# Fitting an antibody to the ribonuclease VapC

How does a protein grip a surface that mixes negative charge with oily side chains? That is the problem posed by this site on the bacterial ribonuclease VapC, where aspartates and glutamates lie among leucines, valines and aromatic rings. All structures and binding effects here are predicted by computer, not measured at the bench.

The target: MRRIFLDTSYLQALADERDDLHDRAVAVSESNGFYGGVTTEMVLTELLNALSNRGEYLWQVAIEIVEALRDDPNIEIIPQTTDQFENAIKFYQQRLDKGYSLTDCASMLVMKEQGLWEIMTYDRHFTQEGFNALLRDN

The starting antibody Fv: VH: QVQLQQSGPELVKPGASVKISCKASGYISPNDYINWVKQRPGQGLEWIGRINPSKGKINYSEKFKGKATLTADKSSSTAYMHLSSLTSVDSAVYFCARGIYLGGGNKIFDYWGQGTSVTVSS VL: DILLTQSPAILSVSPGERVSLSCRASQSVNKYLHWYQQRTNGSPRPLIKYASKLVSGIPSRFSGSGSGTDFTLNINSVESEDIADYFCQQVFSELLTFGAGTKLELK

Co-folded model of the target and the binder:
């Protein structure tokens, strides 16, 4: 089964129909057929934080998205560990000139460890590291 | 809390048409689909189709193409199903139900309307 | 379309019995199979999601199992309030389908 990493920009676009990427996120997800997903607790933390102060509607939608991902048996949510955090900081330090967030670094390391090269994101940082950012490709 | 309120019972003659409404209230995400389900007396459930009220995307069961037409009014959070050329086999209870589509999977229908009885009598 | 075959069509039970309801798919649906309960004159309500996950608020006497083509809904000790119709649904395909249902009734 094909497995695709799910990034914050994708999940945020799904949550908010007024997001510039909403239509793109829905279309790309549907055109890829059946696939499994991988994400991390750090990504979900970032999503919940991003939507926590934009009104009760988006707060509730963010919770629904997290619950939906936790419920789906073909979605793997990688738990946060000290080793992942430390390895992400190391990678972050090695890419000072790129401006990557710690979440990007953690996600890229998870992707390499899992053998994943496709990601639902608009973030060009992933293409800079050789991943296929599906929201950017058409 | 999501609630789905359907329009009242319909009693119609063969050959007529009906339009059933399903008004959603509460927190409705842009990924929500309103699904329509038919249940004849003493029978099981048949999926008719679904509509995303935010995007207008529609999917029909092949069996119901040409029988059912789904529409939605985004501003009122109301979905509609139009049933045409009614015959006795169309006498049933019709439910609307919310399903969420996220990524590679469909969710359980977590909220259901109360049902709308349609009776076609000669 | 993916056909779901539920068996038995009718199951007569006494309170306290353990029951198993079967749902078989014409092709693999992975774990994308849901179960619903419908009491007389009621709307269907969600019971089990993704073959085996209990919906919040549903009593723990209900459980589900299976993957691929063969699925089972179990009621560990039937209570009178469990008298209802039970439907499986696949959501693997964009063309969603339901089984014909199993009617659970008292002896």
């Amino acid at each position: 089964m094909r497995r695709i990493f799910l990034d914050t920009s994708y999940l945020q676009a799904l949550a908010d129909e007024r997001d510039d990427l909403h239509d793109r996120a829905v279309a790309v997800s549907e055109s890829n057929g059946f696939y499994g997903g991988v994400t991390t607790e750090m990504v979900l933390t970032e999503l919940l934080n991003a939507l926590s102060n934009r009104g009760e509607y988006l707060w509730q939608v963010a919770i629904e998205i997290v619950e939906a991902l936790r419920d789906d048996p073909n979605i793997e949510i990688i738990p946060q560990t000290t080793d992942q955090f430390e390895n992400a900081i190391k990678f972050y330090q090695q890419r000072l000139d790129k401006g990557y967030s710690l979440t990007d670094c953690a996600s890229m390391l998870v992707m390499k460890e899992q053998g994943l090269w496709e990601i639902m994101t608009y973030d060009r940082h992933f293409t800079q590291e050789g991943f296929n950012a599906l929201l950017r490709d058409n | 809390q999501v609630q789905l309120q359907q329009s009242g019972p319909e009693l119609v003659k063969p050959g007529a048409s009906v339009k059933i409404s399903c008004k959603a209230s509460g927190y409705i995400s842009p990924n929500d689909y309103i699904n329509w389900v038919k249940q004849r007396p003493g029978q099981g459930l048949e999926w008719i189709g679904r509509i995303n009220p935010s995007k207008g995307k529609i999917n029909y069961s092949e069996k119901f193409k040409g029988k059912a037409t789904l529409t939605a009014d985004k501003s009122s959070s109301t979905a509609y199903m139009h049933l045409s050329s009614l015959t006795s086999v169309d006498s049933a209870v019709y439910f609307c139900a919310r399903g969420i589509y996220l990524g590679g999977g469909n969710k359980i229908f977590d909220y259901w309307g109360q049902g709308t009885s349609v009776t076609v009598s000669s | 379309d993916i056909l779901l075959t539920q068996s038995p069509a009718i199951l007569s039970v006494s309170p306290g019995e353990r029951v198993s309801l079967s749902c078989r798919a014409s092709q693999s649906v992975n774990k994308y199979l849901h179960w619903y309960q419908q009491r007389t004159n009621g709307s269907p309500r969600p019971l089990i999601k993704y073959a085996s996950k209990l919906v919040s608020g549903i009593p723990s006497r209900f459980s589900g199992s299976g993957s691929g083509t063969d699925f089972t809904l179990n009621i560990n000790s039937v209570e009178s309030e469990d008298i209802a119709d039970y439907f499986c649904q696949q959501v693997f395909s964009e063309l969603l389908t339901f089984g014909a249902g199993t009617k659970l009734e008292l002896k």

Numbering runs sequentially along each chain. Antibody residues are marked VH or VL, and unmarked residues belong to VapC.

## The heavy-chain loops and their neighbours

Step 1. Is VH Gly105→Arg bad news for binding?

Result: No, it is predicted to be very good news. In CDR-H3, glycine only grazes Asp72, whereas arginine forms a salt bridge with it and hydrogen-bonds to the Tyr35 backbone. A long, positive side chain seems well suited to this acidic spot. This becomes the running best.

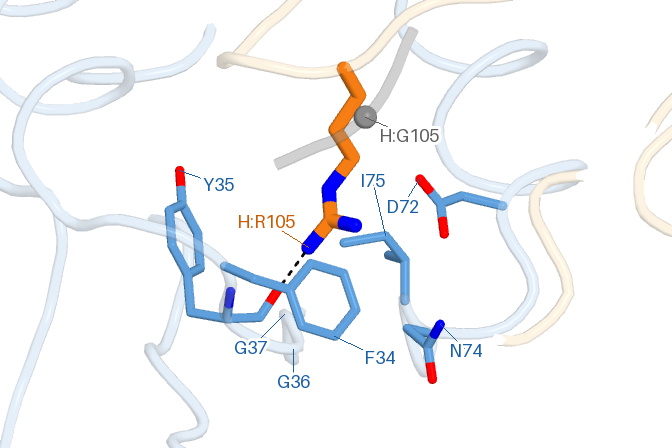
VH Gly105→Arg near Tyr35 and Asp72, with the old side chain gray, the new one orange and target residues blue. Only one of the repeated predictions is pictured each time, with dashes for its possible hydrogen bonds; the description keeps to bonds found in a majority of the models.

Step 2. Is binding worse or better with VH Ile28→Leu, VH Ser29→Gln and VL Phe92→His?

Result: Worse, by prediction. In CDR-H1, VH Leu28 loses a backbone hydrogen bond to Tyr57, and VH Gln29 lacks serine's bond to Glu64. In CDR-L3, histidine hardly reaches Phe34, against which phenylalanine rested. Any of these losses could matter.

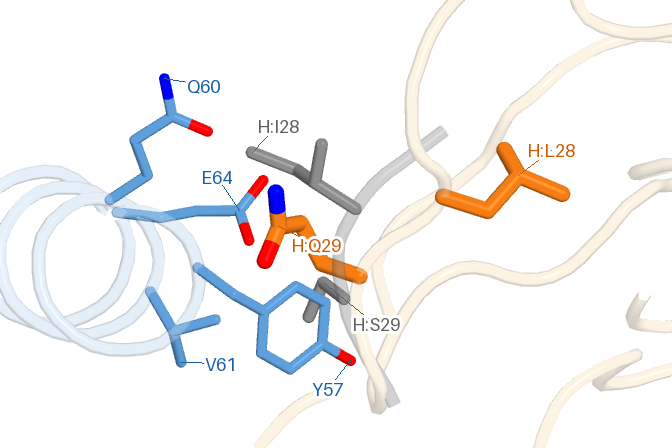
VH Ser29→Gln and VH Ile28→Leu beside Tyr57, Val61 and Glu64.

Step 3. Is binding lost with VH Arg98→Asn, VH Lys107→Phe and VL Lys31→Tyr?

Result: Yes, predicted binding declines. The new rings keep the lysines' contacts, with Ala68 and Pro73 respectively, but VH Asn98 gives up the salt bridge to Glu64. Each replacement also removes a positive charge, plausibly a cost against an acidic surface.

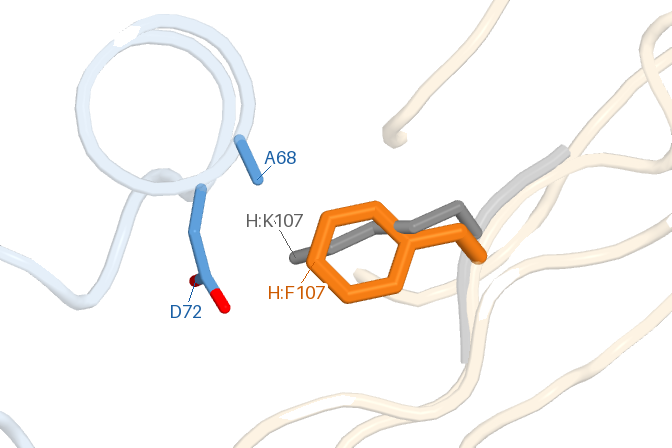
VH Lys107→Phe near Ala68 and Asp72.

## Around Asp71 and Glu64

Step 4. Would VL Tyr50→Asp tighten or loosen the grip?

Result: Loosen it greatly, in the model. This CDR-L2 tyrosine lies across Asp71, Asp72 and Pro73, and with aspartate the antibody can no longer be placed reliably. The likely trouble is swapping a broad ring for a negative charge beside the target's own.

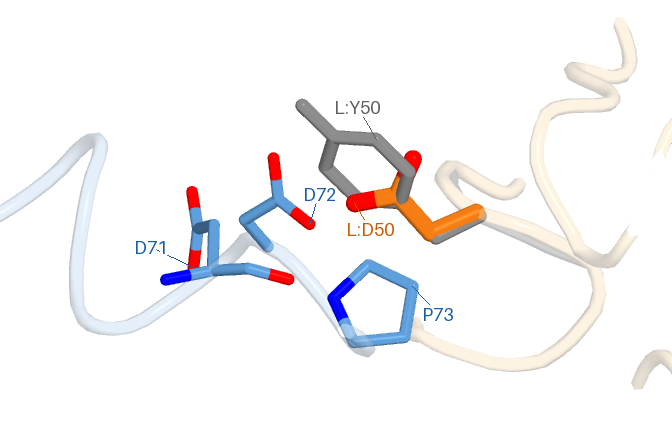
VL Tyr50→Asp, overlaid on the earlier pose, near Asp71, Asp72 and Pro73.

Step 5. Are VH Asp32→Asn, VH Ser54→Val and VH Lys107→Met bad news?

Result: No, the prediction is good news. VH Asn32 removes a negative charge close to Glu64, and neighbouring VH Asn31 gains a hydrogen bond to that glutamate. Valine, like serine, only brushes Glu17, while methionine keeps the Ala68 contact. Relieved repulsion is a reasonable explanation, though untested alone. All three enter the running best.

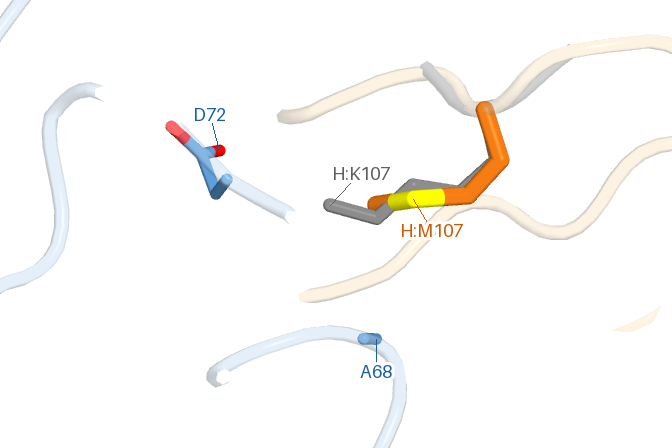
VH Lys107→Met near Ala68 and Asp72.

Step 6. Is binding worse or better with VH Asn31→Ile, VH Gly103→Asn and VL Phe92→Tyr?

Result: The model says worse. VH Ile31 forfeits the Glu64 hydrogen bond, while VL Tyr92 stays against Phe34. VH Asn103 bonds to Tyr10 and Tyr35, which glycine merely skimmed, but VH Tyr101 loses its bond to Glu30 and VH Leu102 shifts from Leu14 to Leu69. New hydrogen bonds need not bring a net gain.

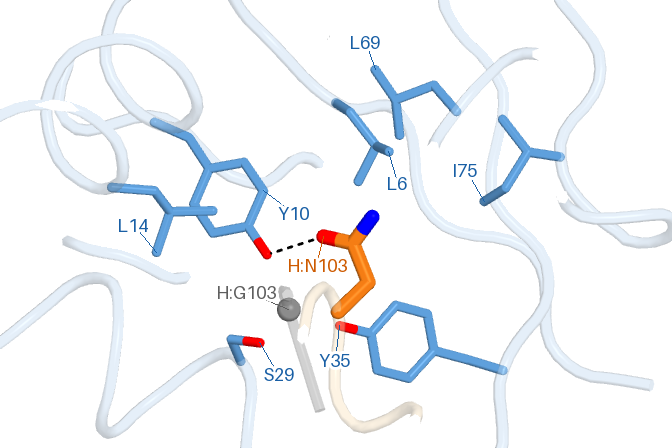
VH Gly103→Asn among Leu6, Tyr10, Tyr35 and Leu69.

Step 7. Is binding lost with VH Ile100→Arg, VL Tyr32→Thr and VL Tyr50→Leu?

Result: Yes, predicted binding falls sharply, and no dependable pose emerges. Previously, VH Ile100 touched Glu64, VL Tyr50 covered Asp71 through Pro73, and VL Tyr32 leaned on Phe34 while hydrogen-bonding to Asp72 and Asn74. Threonine is probably too short to do that job, but the blame cannot be apportioned.

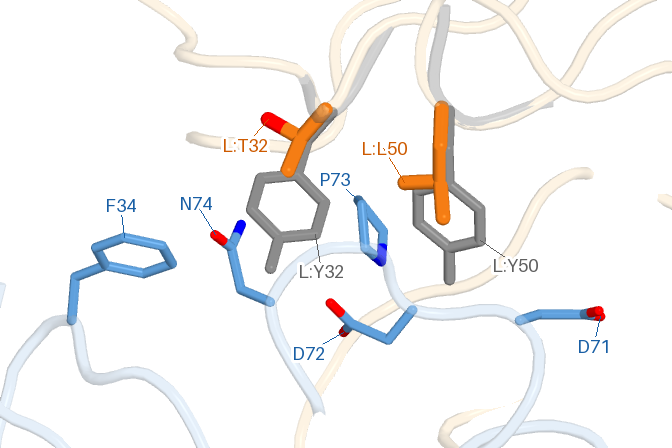
VL Tyr50→Leu and VL Tyr32→Thr, overlaid on the earlier pose, near Phe34 and Asp71 through Asn74.

## Around Tyr10 and Glu30

Step 8. Would VH Tyr101→Asn, VH Gly103→Asn and VL Glu94→Asp tighten or loosen the grip?

Result: Neither, by prediction. VH Asn103 again bonds to Tyr10 and Tyr35, but VH Asn101 drops tyrosine's bond to Glu30. VL position 94 makes no lasting contact either way. Gains and losses may cancel, and the running best stands.

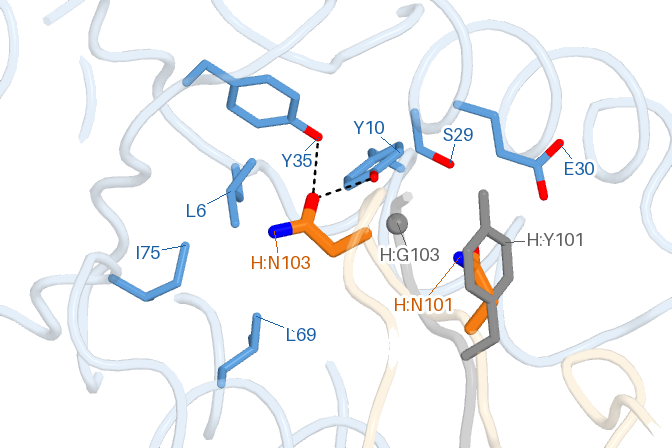
VH Gly103→Asn and VH Tyr101→Asn near Tyr10, Glu30 and Tyr35.

Step 9. Are VH Asn31→Ile, VH Lys55→Asp and VH Gly103→Ile bad news?

Result: No, they are predicted good news. VH Ile103 nestles among Leu6, Tyr10, Leu69 and Ile75, with a backbone hydrogen bond to Tyr35. In CDR-H2, VH Asp55 bonds to His22, which lysine scarcely touched, and VH Lys57 moves its salt bridge from Glu30 to Asp23. VH Ile31 trades its predecessor's Glu64 bond for simple contact. Filling a hydrophobic pocket is an attractive explanation, although the His22 bond may contribute. All three join the running best.

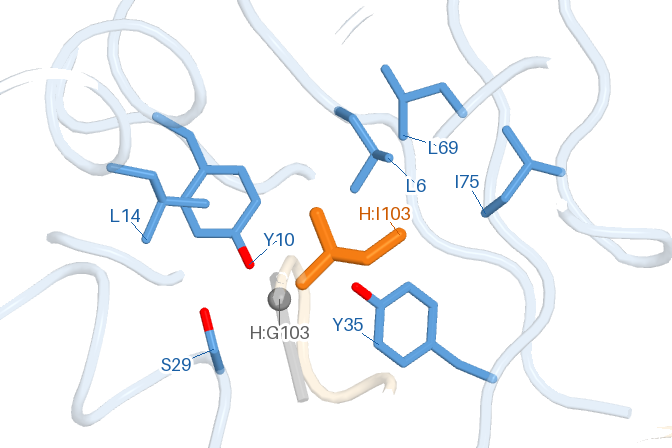
VH Gly103→Ile among Leu6, Tyr10, Leu69 and Ile75.

## The flanking loops and the pocket

Step 10. Is binding worse or better with VL Tyr50→Leu alone?

Result: Neither; predicted binding is about unchanged, so tyrosine stays. Leucine loses Asp72 but still covers Asp71 and Pro73. Uncharged bulk apparently suffices here, which shifts suspicion in step 7 toward the other two replacements.

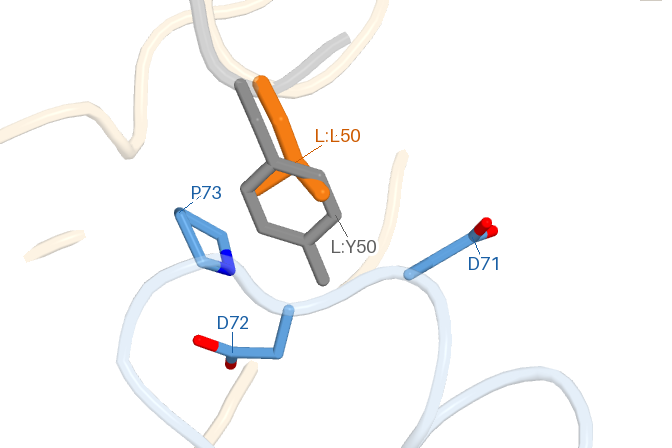
VL Tyr50→Leu beside Asp71, Asp72 and Pro73.

Step 11. Is binding lost with VH Ile28→Leu?

Result: No, the model has it preserved. Both isomers make only glancing contact with Tyr57, so there seems little to gain or lose. The running best keeps isoleucine.

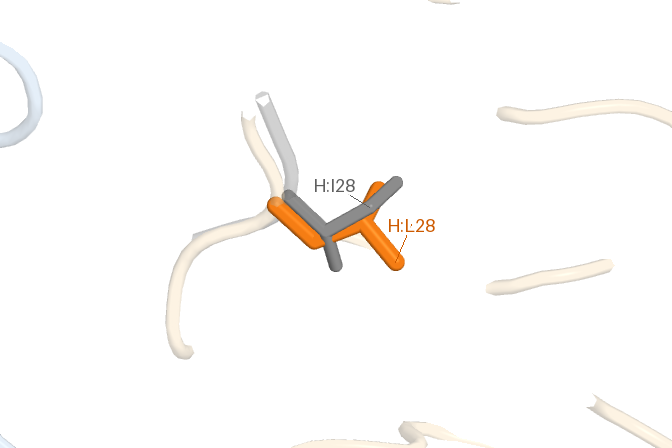
VH Ile28→Leu, with no target residue close enough to draw.

Step 12. Would VH Lys57→Ile, VH Tyr101→Asn and VH Ile103→Phe tighten or loosen the grip?

Result: They are expected to loosen it. VH Ile57 keeps Val26 but loses the Asp23 salt bridge, and VH Asn101 lets go of Glu30. VH Phe103 retains isoleucine's contacts and adds Leu11 and Leu14. Either the ring crowds the pocket or the other losses outweigh it.

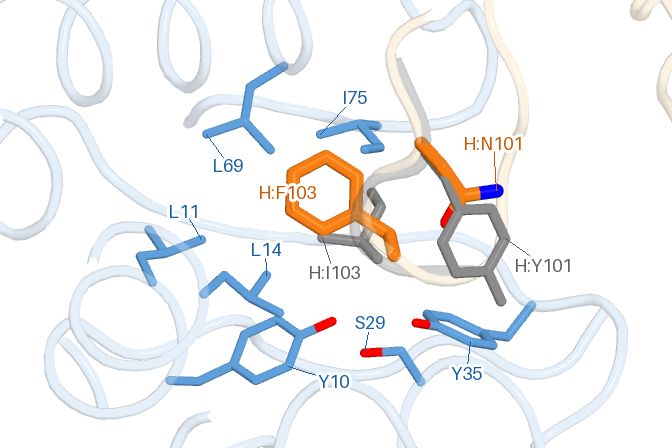
VH Ile103→Phe and VH Tyr101→Asn near Tyr10, Leu11, Leu14 and Leu69.

Step 13. Are VH Tyr27→Met, VH Lys57→Gly and VL Lys49→Ser bad news?

Result: No, neither good nor bad, by prediction. Yet VH position 27 loses its hold on Tyr57, Gln60, Val61 and Glu64, and the lysines' salt bridges to Asp23 and Asp71 disappear. The contacts do not explain this tolerance. The running best stays.

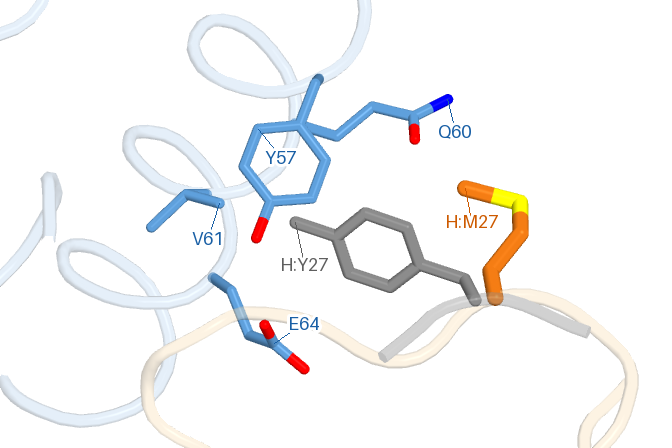
VH Tyr27→Met near Tyr57, Gln60, Val61 and Glu64.

Step 14. Is binding worse or better with VH Asp55→Glu, VH Ile103→Thr and VL Phe92→Ile?

Result: Worse, as modelled. VH Thr103 keeps Tyr10 and the Tyr35 backbone bond but loses Leu6, Leu69 and Ile75. VH Glu55 still bonds to His22 but brings its charge near Asp23, while VL Ile92 maintains contact with Phe34. An underfilled pocket and repulsion are both plausible causes.

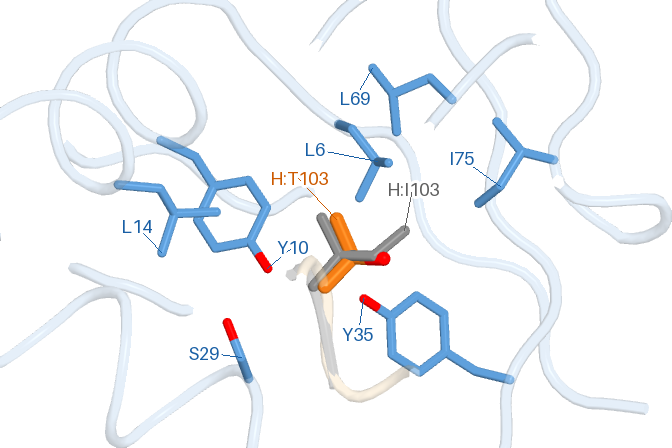
VH Ile103→Thr among Leu6, Tyr10, Leu69 and Ile75.

## What does this surface want?

The best design overall comes from step 9 and carries the replacements of steps 1, 5 and 9. It is predicted to bind far better than the start.

Its sequence: VH: QVQLQQSGPELVKPGASVKISCKASGYISPINYINWVKQRPGQGLEWIGRINPVDGKINYSEKFKGKATLTADKSSSTAYMHLSSLTSVDSAVYFCARGIYLIGRNMIFDYWGQGTSVTVSS VL: DILLTQSPAILSVSPGERVSLSCRASQSVNKYLHWYQQRTNGSPRPLIKYASKLVSGIPSRFSGSGSGTDFTLNINSVESEDIADYFCQQVFSELLTFGAGTKLELK

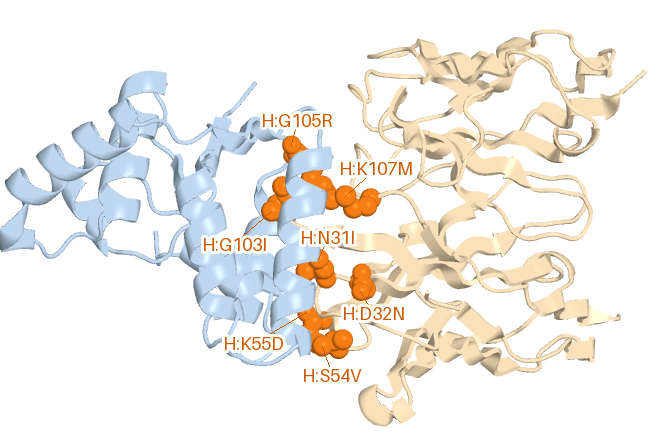
The final complex, with VapC pale blue, the antibody pale orange and side chains that differ from the start as orange spheres.

The predictions most clearly favor arginine at VH 105, pairing with Asp72, and a bulky, uncharged residue at VL 50, either tyrosine or leucine. On evidence from combined replacements, they also favor isoleucine in the hydrophobic pocket at VH 103, neutral asparagine at VH 32, and aspartate at VH 55 facing His22. Tyrosine at VL 32 and arginine at VH 98 look worth keeping, while VH 27, 28 and 57 and VL 49 appear more forgiving.

They disfavor negative charge beside Asp71 and Asp72, and probably beside Glu64 or Asp23. Variants with asparagine, threonine or phenylalanine at VH 103 bring no predicted gain, suggesting that fit matters more there than sheer size or extra hydrogen bonds.